# Trials on a nanobody against a Spirochaetota acylphosphatase

The target is an acylphosphatase from Spirochaetota.

Target sequence: MLAKSYIVTGRVQGVGFRWFVLGRARSLDITGWVRNLPDGSVEVRAEGSEAALESLESLLEKGPAGSMVRDVQSRPSSASERYHDFDITY

Starting nanobody, numbered sequentially along the chain: QVQLVESGGGSVQAGGSLRLSCAASGYTRRISEAGWFRQAPGKEREGVAALEYTESFTYYADSVKGRFTVSLDNAKNTVYLQMNSLKPEDTALYYCAADLPENEEKPGHENDEYWGQGTQVTVSA

Predicted starting complex, target first:
Amino acid sequence: MLAKSYIVTGRVQGVGFRWFVLGRARSLDITGWVRNLPDGSVEVRAEGSEAALESLESLLEKGPAGSMVRDVQSRPSSASERYHDFDITY
Amino acid sequence: QVQLVESGGGSVQAGGSLRLSCAASGYTRRISEAGWFRQAPGKEREGVAALEYTESFTYYADSVKGRFTVSLDNAKNTVYLQMNSLKPEDTALYYCAADLPENEEKPGHENDEYWGQGTQVTVSA
């Protein structure tokens, strides 16, 4: 069970990106959250298996139709927090 | 000033239908993205349905697929949630959230995200 944080930049707000992440995270049994940041980026906090997180990373680089992902920065995060679901937050 | 105003909530019997509306009051440009959330007493809020303005991407929670439809009327700057075949477990406070950009060509810049105050839906057995 790993935990990672992602910052996704590009044309990623207002294009359904958070909802795209929500649906994909739930299908991958990933817990955590996704939110818009004031600078126009999207932040994702994800906790799941290594394989699930690798799949999520590939999906983040693609994004939904209508988005234009410029970059996905990932960083390890503390694995001590236990989320029970995946949510859109602010 | 810009705000989201929900309406259409109420009480219905199981199997019934309701249509929720979420109007972007004071906003004259195109809604970029919008979605519906719900929260029942003692439960965490969940995302229900969402779309972006081209409708090339839509989202539905598994619990509502085939029963709920989200849509957008750009002429009225209003997002709808058509709820059919309602069940008691659909009882919740329903919120809308939307991105209302100042620049339609650059959605998501600045503080474009708005949230409504919610409208109650109660489904009796």
């Amino acid at each position: 069970m790993l935990a990672k944080s992602y910052i996704v930049t590009g044309r990623v707000q207002g294009v359904g990106f958070r909802w795209f992440v929500l649906g994909r995270a739930r299908s991958l049994d990933i817990t955590g959250w996704v939110r818009n940041l004031p600078d126009g980026s999207v932040e994702v906090r994800a906790e799941g298996s290594e394989a699930a997180l690798e799949s999520l990373e590939s999906l983040l680089e693609k994004g939904p139709a209508g988005s234009m992902v410029r970059d996905v920065q990932s960083r390890p995060s503390s694995a001590s927090e236990r989320y029970h679901d995946f949510d859109i937050t602010y | 000033q810009v705000q989201l105003v929900e309406s259409g909530g109420g009480s219905v019997q199981a199997g019934g239908s309701l249509r929720l509306s979420c109007a972007a009051s004071g906003y004259t440009r195109r809604i970029s993205e919008a979605g519906w959330f719900r929260q029942a007493p003692g439960k965490e809020r969940e995302g229900v349905a969402a779309l972006e303005y081209t409708e090339s991407f839509t989202y539905y929670a598994d619990s509502v697929k085939g029963r709920f439809t989200v849509s957008l009327d750009n002429a009225k700057n209003t997002v709808y949630l058509q709820m059919n075949s309602l069940k008691p477990e659909d009882t919740a406070l329903y919120y809308c959230a939307a991105d209302l950009p100042e620049n339609e060509e650059k959605p998501g810049h600045e503080n474009d995200e708005y949230w409504g105050q919610g409208t109650q839906v109660t489904v009796s057995a």

All structures and binding outcomes here are computed predictions, not measurements.

## Trial 1: D99E

The binder's D99, in CDR3, only grazes target G14 and R18. The predicted binding call for D99E is essentially no change. E99 gains a salt bridge to target R18 and hydrogen bonds to N36 and the G14 backbone, while binder S32 loses its own bond to G14, perhaps offsetting the gain. The starting design remains the running best.

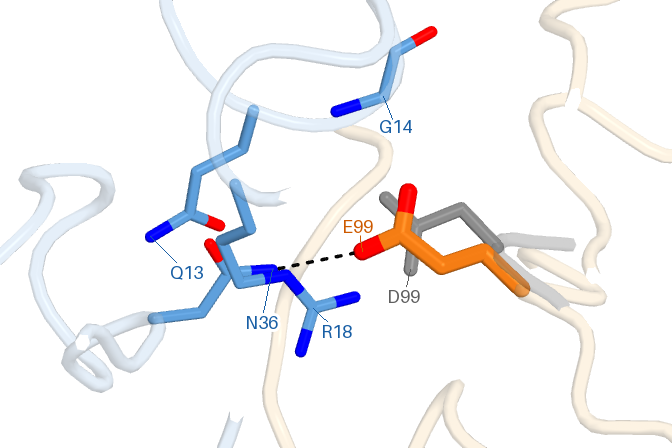
D99E beside target Q13, G14, R18 and N36, with the old side chain gray, the new one orange and target residues blue. Each close-up shows one of several predicted models, with close polar atoms joined by dashes; the text goes by what most predictions agree on, which may be fewer bonds.

## Trial 2: S32K and Y59F

Binder S32 (CDR1) hydrogen-bonds to the target's G14 backbone, and Y59 (CDR2) rests against helix residues W19, L22 and G23. Under S32K and Y59F, predicted binding is worse. K32 merely brushes G14, and F59, lacking the hydroxyl, no longer reaches L22. Either loss could be responsible, and neither change is kept.

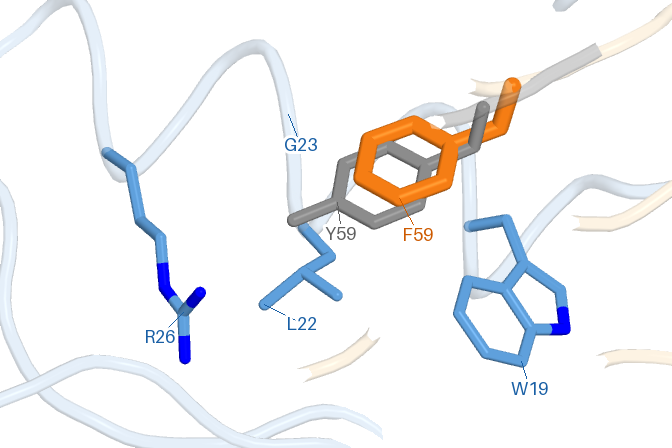
Y59F with target W19, L22, G23 and R26.

## Trial 3: E33Y and P107N

Binder E33 (CDR1) touches target G14, hydrogen-bonds to the V15 and G16 backbone and forms a salt bridge with R18. Binder P107 (CDR3) skims Q13 and G14. This variant's predicted binding is far weaker than that of the running best. No reliable placement emerges, and both changes are dropped. Losing so well connected a carboxylate is the likelier cause, though the pair cannot show that.

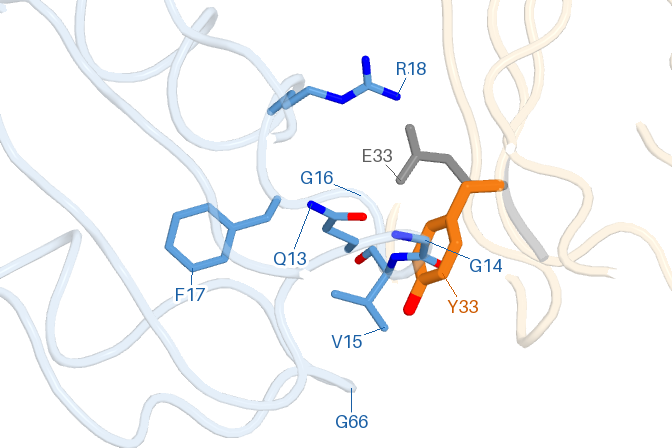
E33Y overlaid on the earlier pose, with target Q13 through R18 and G66.

## Trial 4: S56F and Y59W

In CDR2, binder S56 lightly touches target A65, while Y59 covers W19, L22 and G23. What S56F and Y59W do to predicted binding is reduce it sharply. The complex cannot be modelled with confidence, and the pair is discarded. Tryptophan may be too bulky against the helix, but F56 could also contribute.

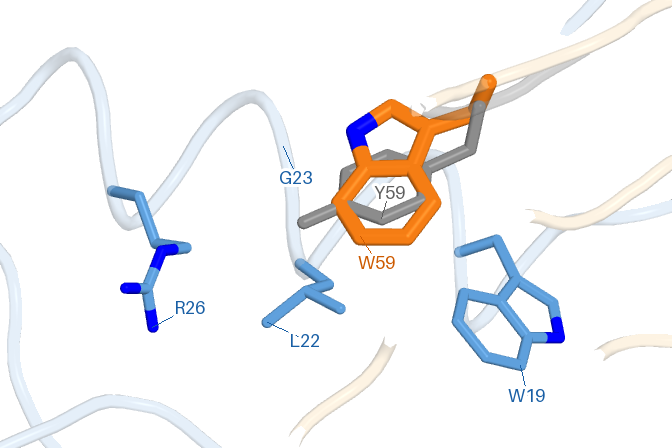
Y59W overlaid on the earlier pose, with target W19, L22, G23 and R26.

## Trial 5: E113L

Binder E113, in CDR3, forms a salt bridge with target R18. E113L likely makes the nanobody a far looser binder, with no dependable pose predicted. Leucine cannot pair with the arginine's positive charge, a plausible explanation. E113 stays.

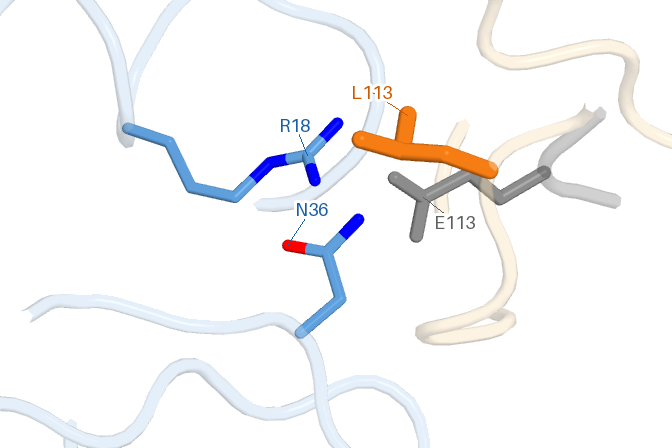
E113L overlaid on the earlier pose, with target R18 and N36.

## Trial 6: D99Y and E104R

Binder D99 has only slight contact with target G14 and R18, and E104, also in CDR3, has no consistent partner. If you make D99Y and E104R, predicted binding goes up. Y99 lies against target Q13 and G14 and hydrogen-bonds to Q13, while binder E113 gains a bond to N36 and contact with Y90. R104 stays clear of the target. The ring may fill space that aspartate leaves empty, though credit belongs to the pair. Both changes enter the running best.

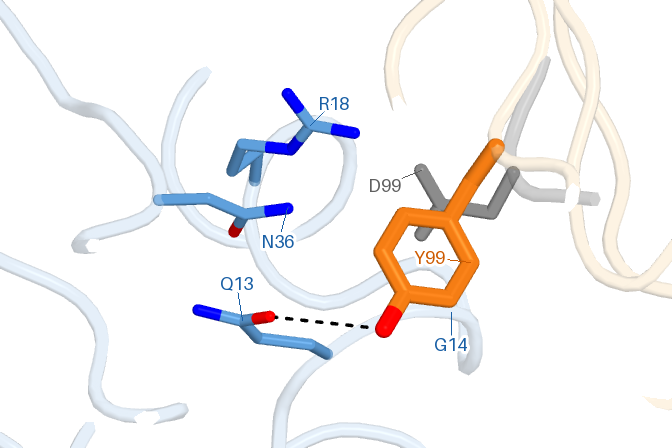
D99Y with target Q13, G14, R18 and N36.

## Trial 7: E113D

Binder E113 now pairs with target R18, hydrogen-bonds to N36 and touches Y90. The predicted call for E113D is no real change. The shorter acid loses the N36 bond but keeps R18 and Y90, and binder E44 comes near the like-charged target D85. Charge seems to matter more than length at 113. The change is not adopted.

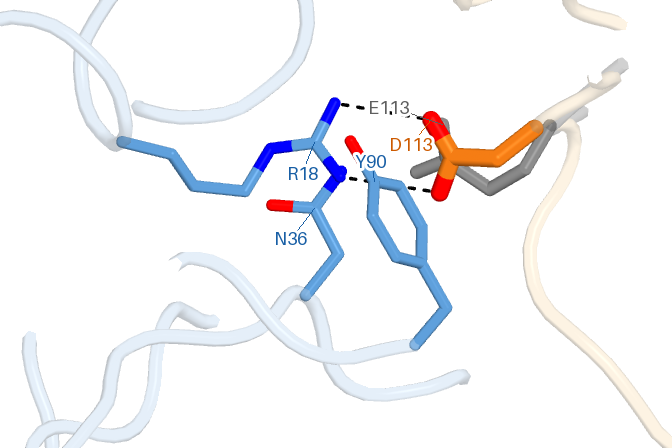
E113D with target R18, N36 and Y90.

## Trial 8: P101L

Binder P101, in CDR3, makes no lasting contact with the target. Under P101L, predicted binding is better. L101 makes none either, but other contacts shift. Binder Y99 moves its hydrogen bond from target Q13 to N36, which E113 releases. The binder's R104 backbone bonds to target R11, and its R45 meets Y90. Removing proline's backbone constraint may let the loop settle differently. L101 is carried forward.

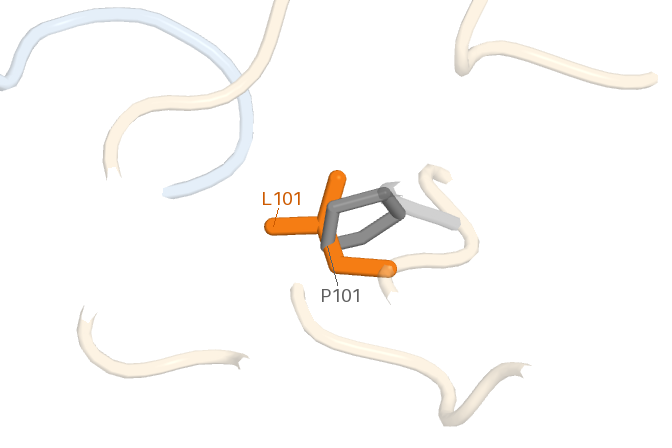
P101L, with the old binder overlaid on the new pose and no target residue near enough to draw.

## Trial 9: G35R and Y99T

Binder G35 (CDR1) just reaches target W19, while Y99 lies against Q13 and G14 and bonds to N36. With G35R and Y99T, predicted binding is far weaker than that of the running best. No trustworthy pose results. Arginine may crowd W19, and threonine lacks tyrosine's reach, but their effects are not separated here. Neither is kept.

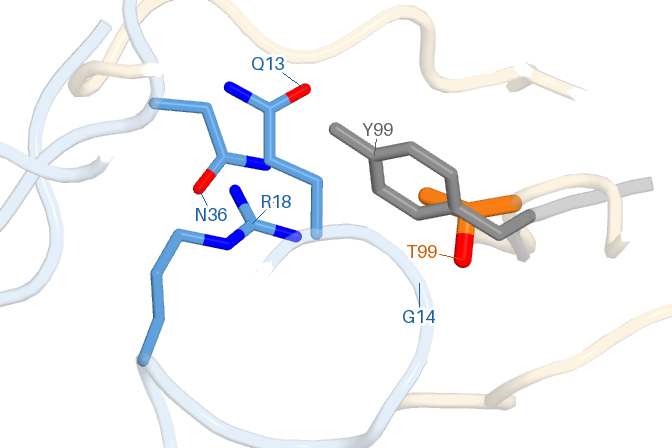
Y99T overlaid on the earlier pose, with target Q13, G14, R18 and N36.

## Trial 10: T54G

Binder T54, in CDR2, has no regular target contact. What T54G does to predicted binding is reduce it. G54 has no partner either, yet the binder's R45, Y99 and R104 lose their links to target Y90, N36 and R11, respectively, and Y99 bonds to Q13 again. Glycine may loosen the loop, though local contacts do not explain the result. T54 stays.

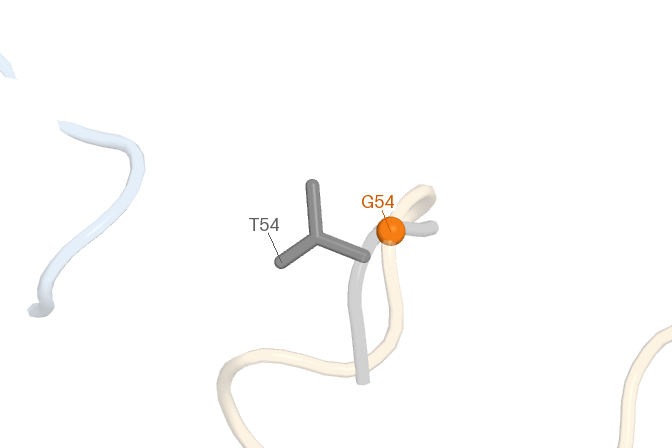
T54G, with no target residue near enough to draw.

## Trial 11: E52S and E102R

Binder E52 (CDR2) leans on target V15, and E102 (CDR3) has no stable partner. E52S and E102R likely make the nanobody a looser binder. S52 still touches V15, R102 finds no partner, and binder F57 picks up G16. The links to target Y90, N36 and R11 change as they do under T54G. The cause is unclear, and the pair is set aside.

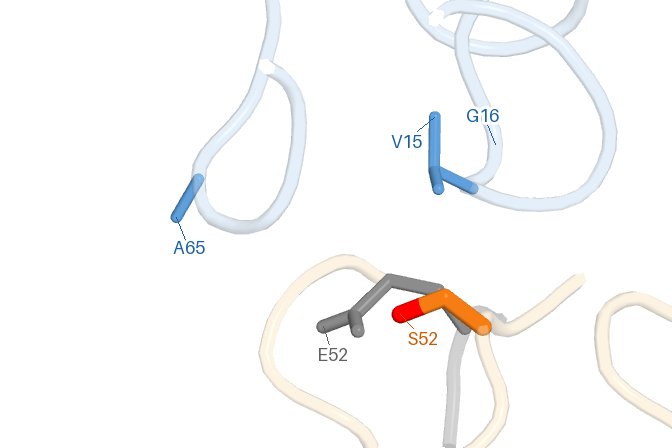
E52S with target V15, G16 and A65.

## Trial 12: E52S

Here binder E52, beside target V15, changes alone. If you make E52S, predicted binding goes down, so this change suffices for a loss without E102R. V15 contact persists, and the framework gains contacts with target I88 and Y90. However, binder Y99 loses N36, and the backbones of G108 and E110 release Q13. The longer glutamate may support the pose indirectly, and it is retained.

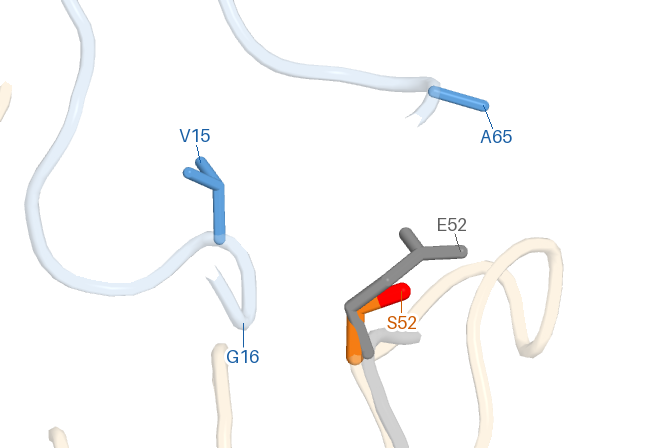
E52S alone, with target V15, G16 and A65.

## Trial 13: S32Y and E113F

Binder S32 bonds to the target's G14 backbone, while E113 pairs with R18 and both touches and hydrogen-bonds to Y90. The predicted call for S32Y and E113F is a loss. Y32 rests on G14, and F113 lies against R18 and W19. Binder D112 takes over N36 from Y99. Ring contacts apparently do not make up for the lost polar bonds, though neither change is isolated. Both are dropped.

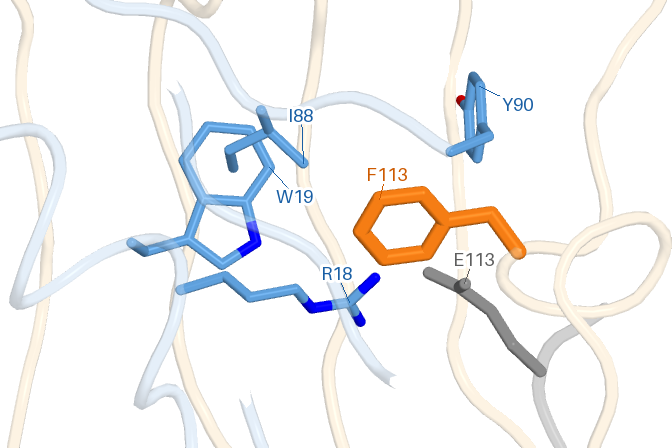
E113F with target R18, W19, I88 and Y90.

## Trial 14: S56Y

Binder S56 sits at the fringe of target A65. Under S56Y, predicted binding is essentially unaffected. Y56 also only brushes A65, so its ring probably faces solvent. This tolerance casts suspicion on Y59W in trial 4, without proving it responsible. S56 stays.

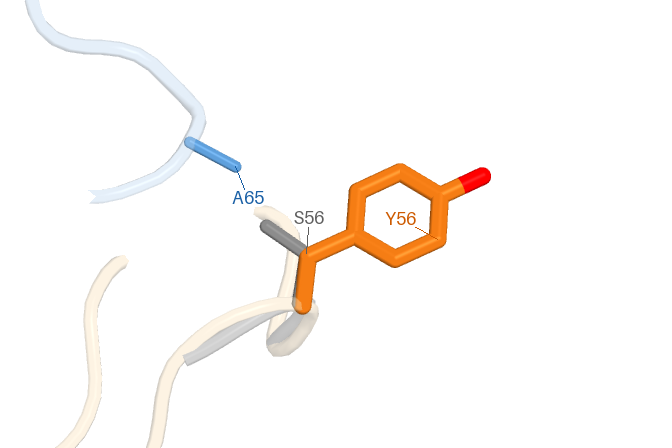
S56Y with target A65.

## Trial 15: E33Y

Binder E33 nestles against target G14, G16 and W19, bonds to the V15 and G16 backbone and pairs with R18. With E33Y alone, predicted binding is far weaker than that of the running best. No credible placement is found. A carboxylate can accept backbone hydrogen bonds and balance an arginine at once, which a bulky neutral ring probably cannot. E33 stays.

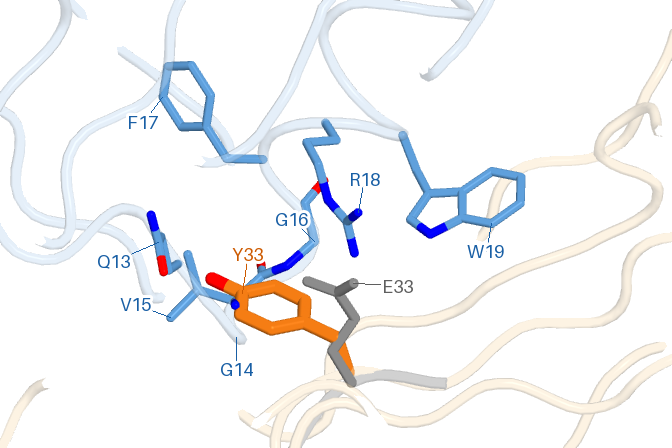
E33Y overlaid on the earlier pose, with target Q13 through W19.

## Trial 16: Y99T

Binder Y99 covers target Q13 and G14 and bonds to N36. What Y99T alone does to predicted binding is reduce it. T99 keeps only G14, and the binder's R104 and G108 lose backbone bonds to target R11 and Q13, although R45 gains D87 and I88. Threonine seems too short for the site. The loss is smaller than in trial 9, suggesting that G35R adds harm. Y99 stays.

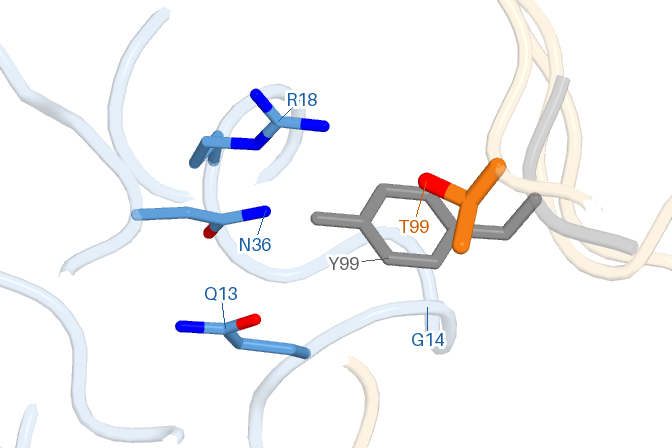
Y99T with target Q13, G14, R18 and N36.

## Trial 17: E110V

Binder E110, in CDR3, touches target P38 and bonds to Q13 through its backbone. E110V likely makes the nanobody a tighter binder. V110 keeps both contacts and adds N36 and L37, while binder Y99 slips off Q13. A compact nonpolar side chain probably suits this patch better than a charge with no partner. V110 joins the running best.

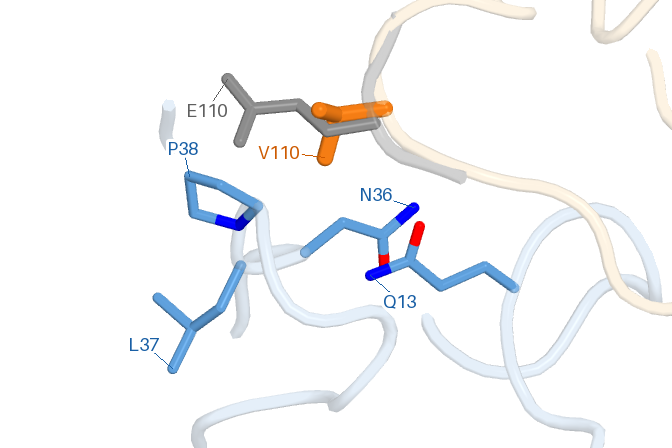
E110V with target Q13, N36, L37 and P38.

## Trial 18: Y99N

Binder Y99 now rests on target G14 and bonds to N36. If you make Y99N, predicted binding goes down. N99 keeps G14 but bonds to R18 instead of N36, and binder E113 loses its hydrogen bond to target Y90. Like threonine, asparagine may lack the necessary size and reach. The change is not kept.

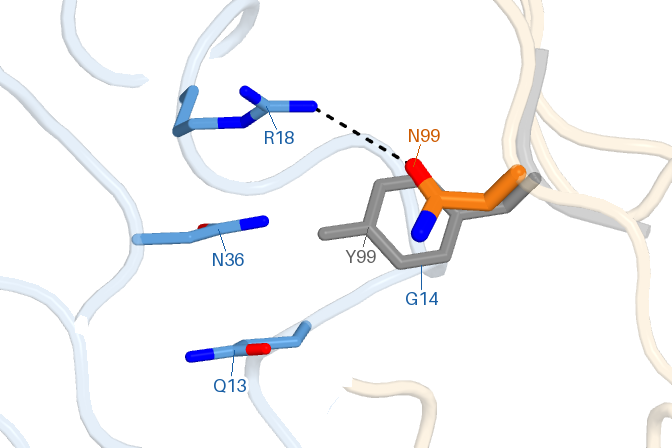
Y99N with target Q13, G14, R18 and N36.

## The overall best

The best design carries D99Y, P101L, E104R and E110V, all in CDR3. It is predicted to bind far better than the start, with a confidently modelled interface.

Final sequence: QVQLVESGGGSVQAGGSLRLSCAASGYTRRISEAGWFRQAPGKEREGVAALEYTESFTYYADSVKGRFTVSLDNAKNTVYLQMNSLKPEDTALYYCAAYLLENREKPGHVNDEYWGQGTQVTVSA

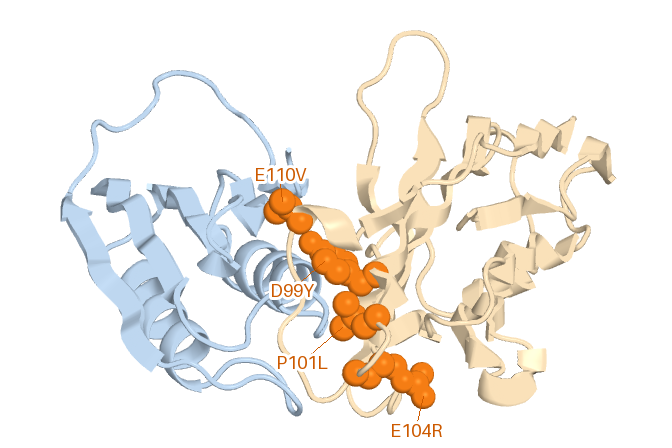
The final complex, target pale blue and binder pale orange, with side chains that differ from the start as orange spheres.

## What this target wants

The predictions favor acids at binder positions 33 and 113, both facing target R18. Glutamate at 33 also grips the V15 and G16 backbone, while 113 accepts either glutamate or aspartate. Binder F37, F57 and Y59 surround target W19 with aromatic rings, and W115 meets Y90, though of these only Y59 is varied, and never alone.

In CDR3, the predictions favor tyrosine at 99, spanning target G14 and N36, and valine at 110, against N36, L37 and P38. They prefer leucine to proline at 101, apparently for loop shape. The separate value of R104 is unknown.

They argue against tyrosine at 33, a hydrophobic residue at 113, short polar residues at 99, serine at 52 and glycine at 54. Larger residues at 32 and 35 and replacements for Y59 are also suspect, though tested only in pairs.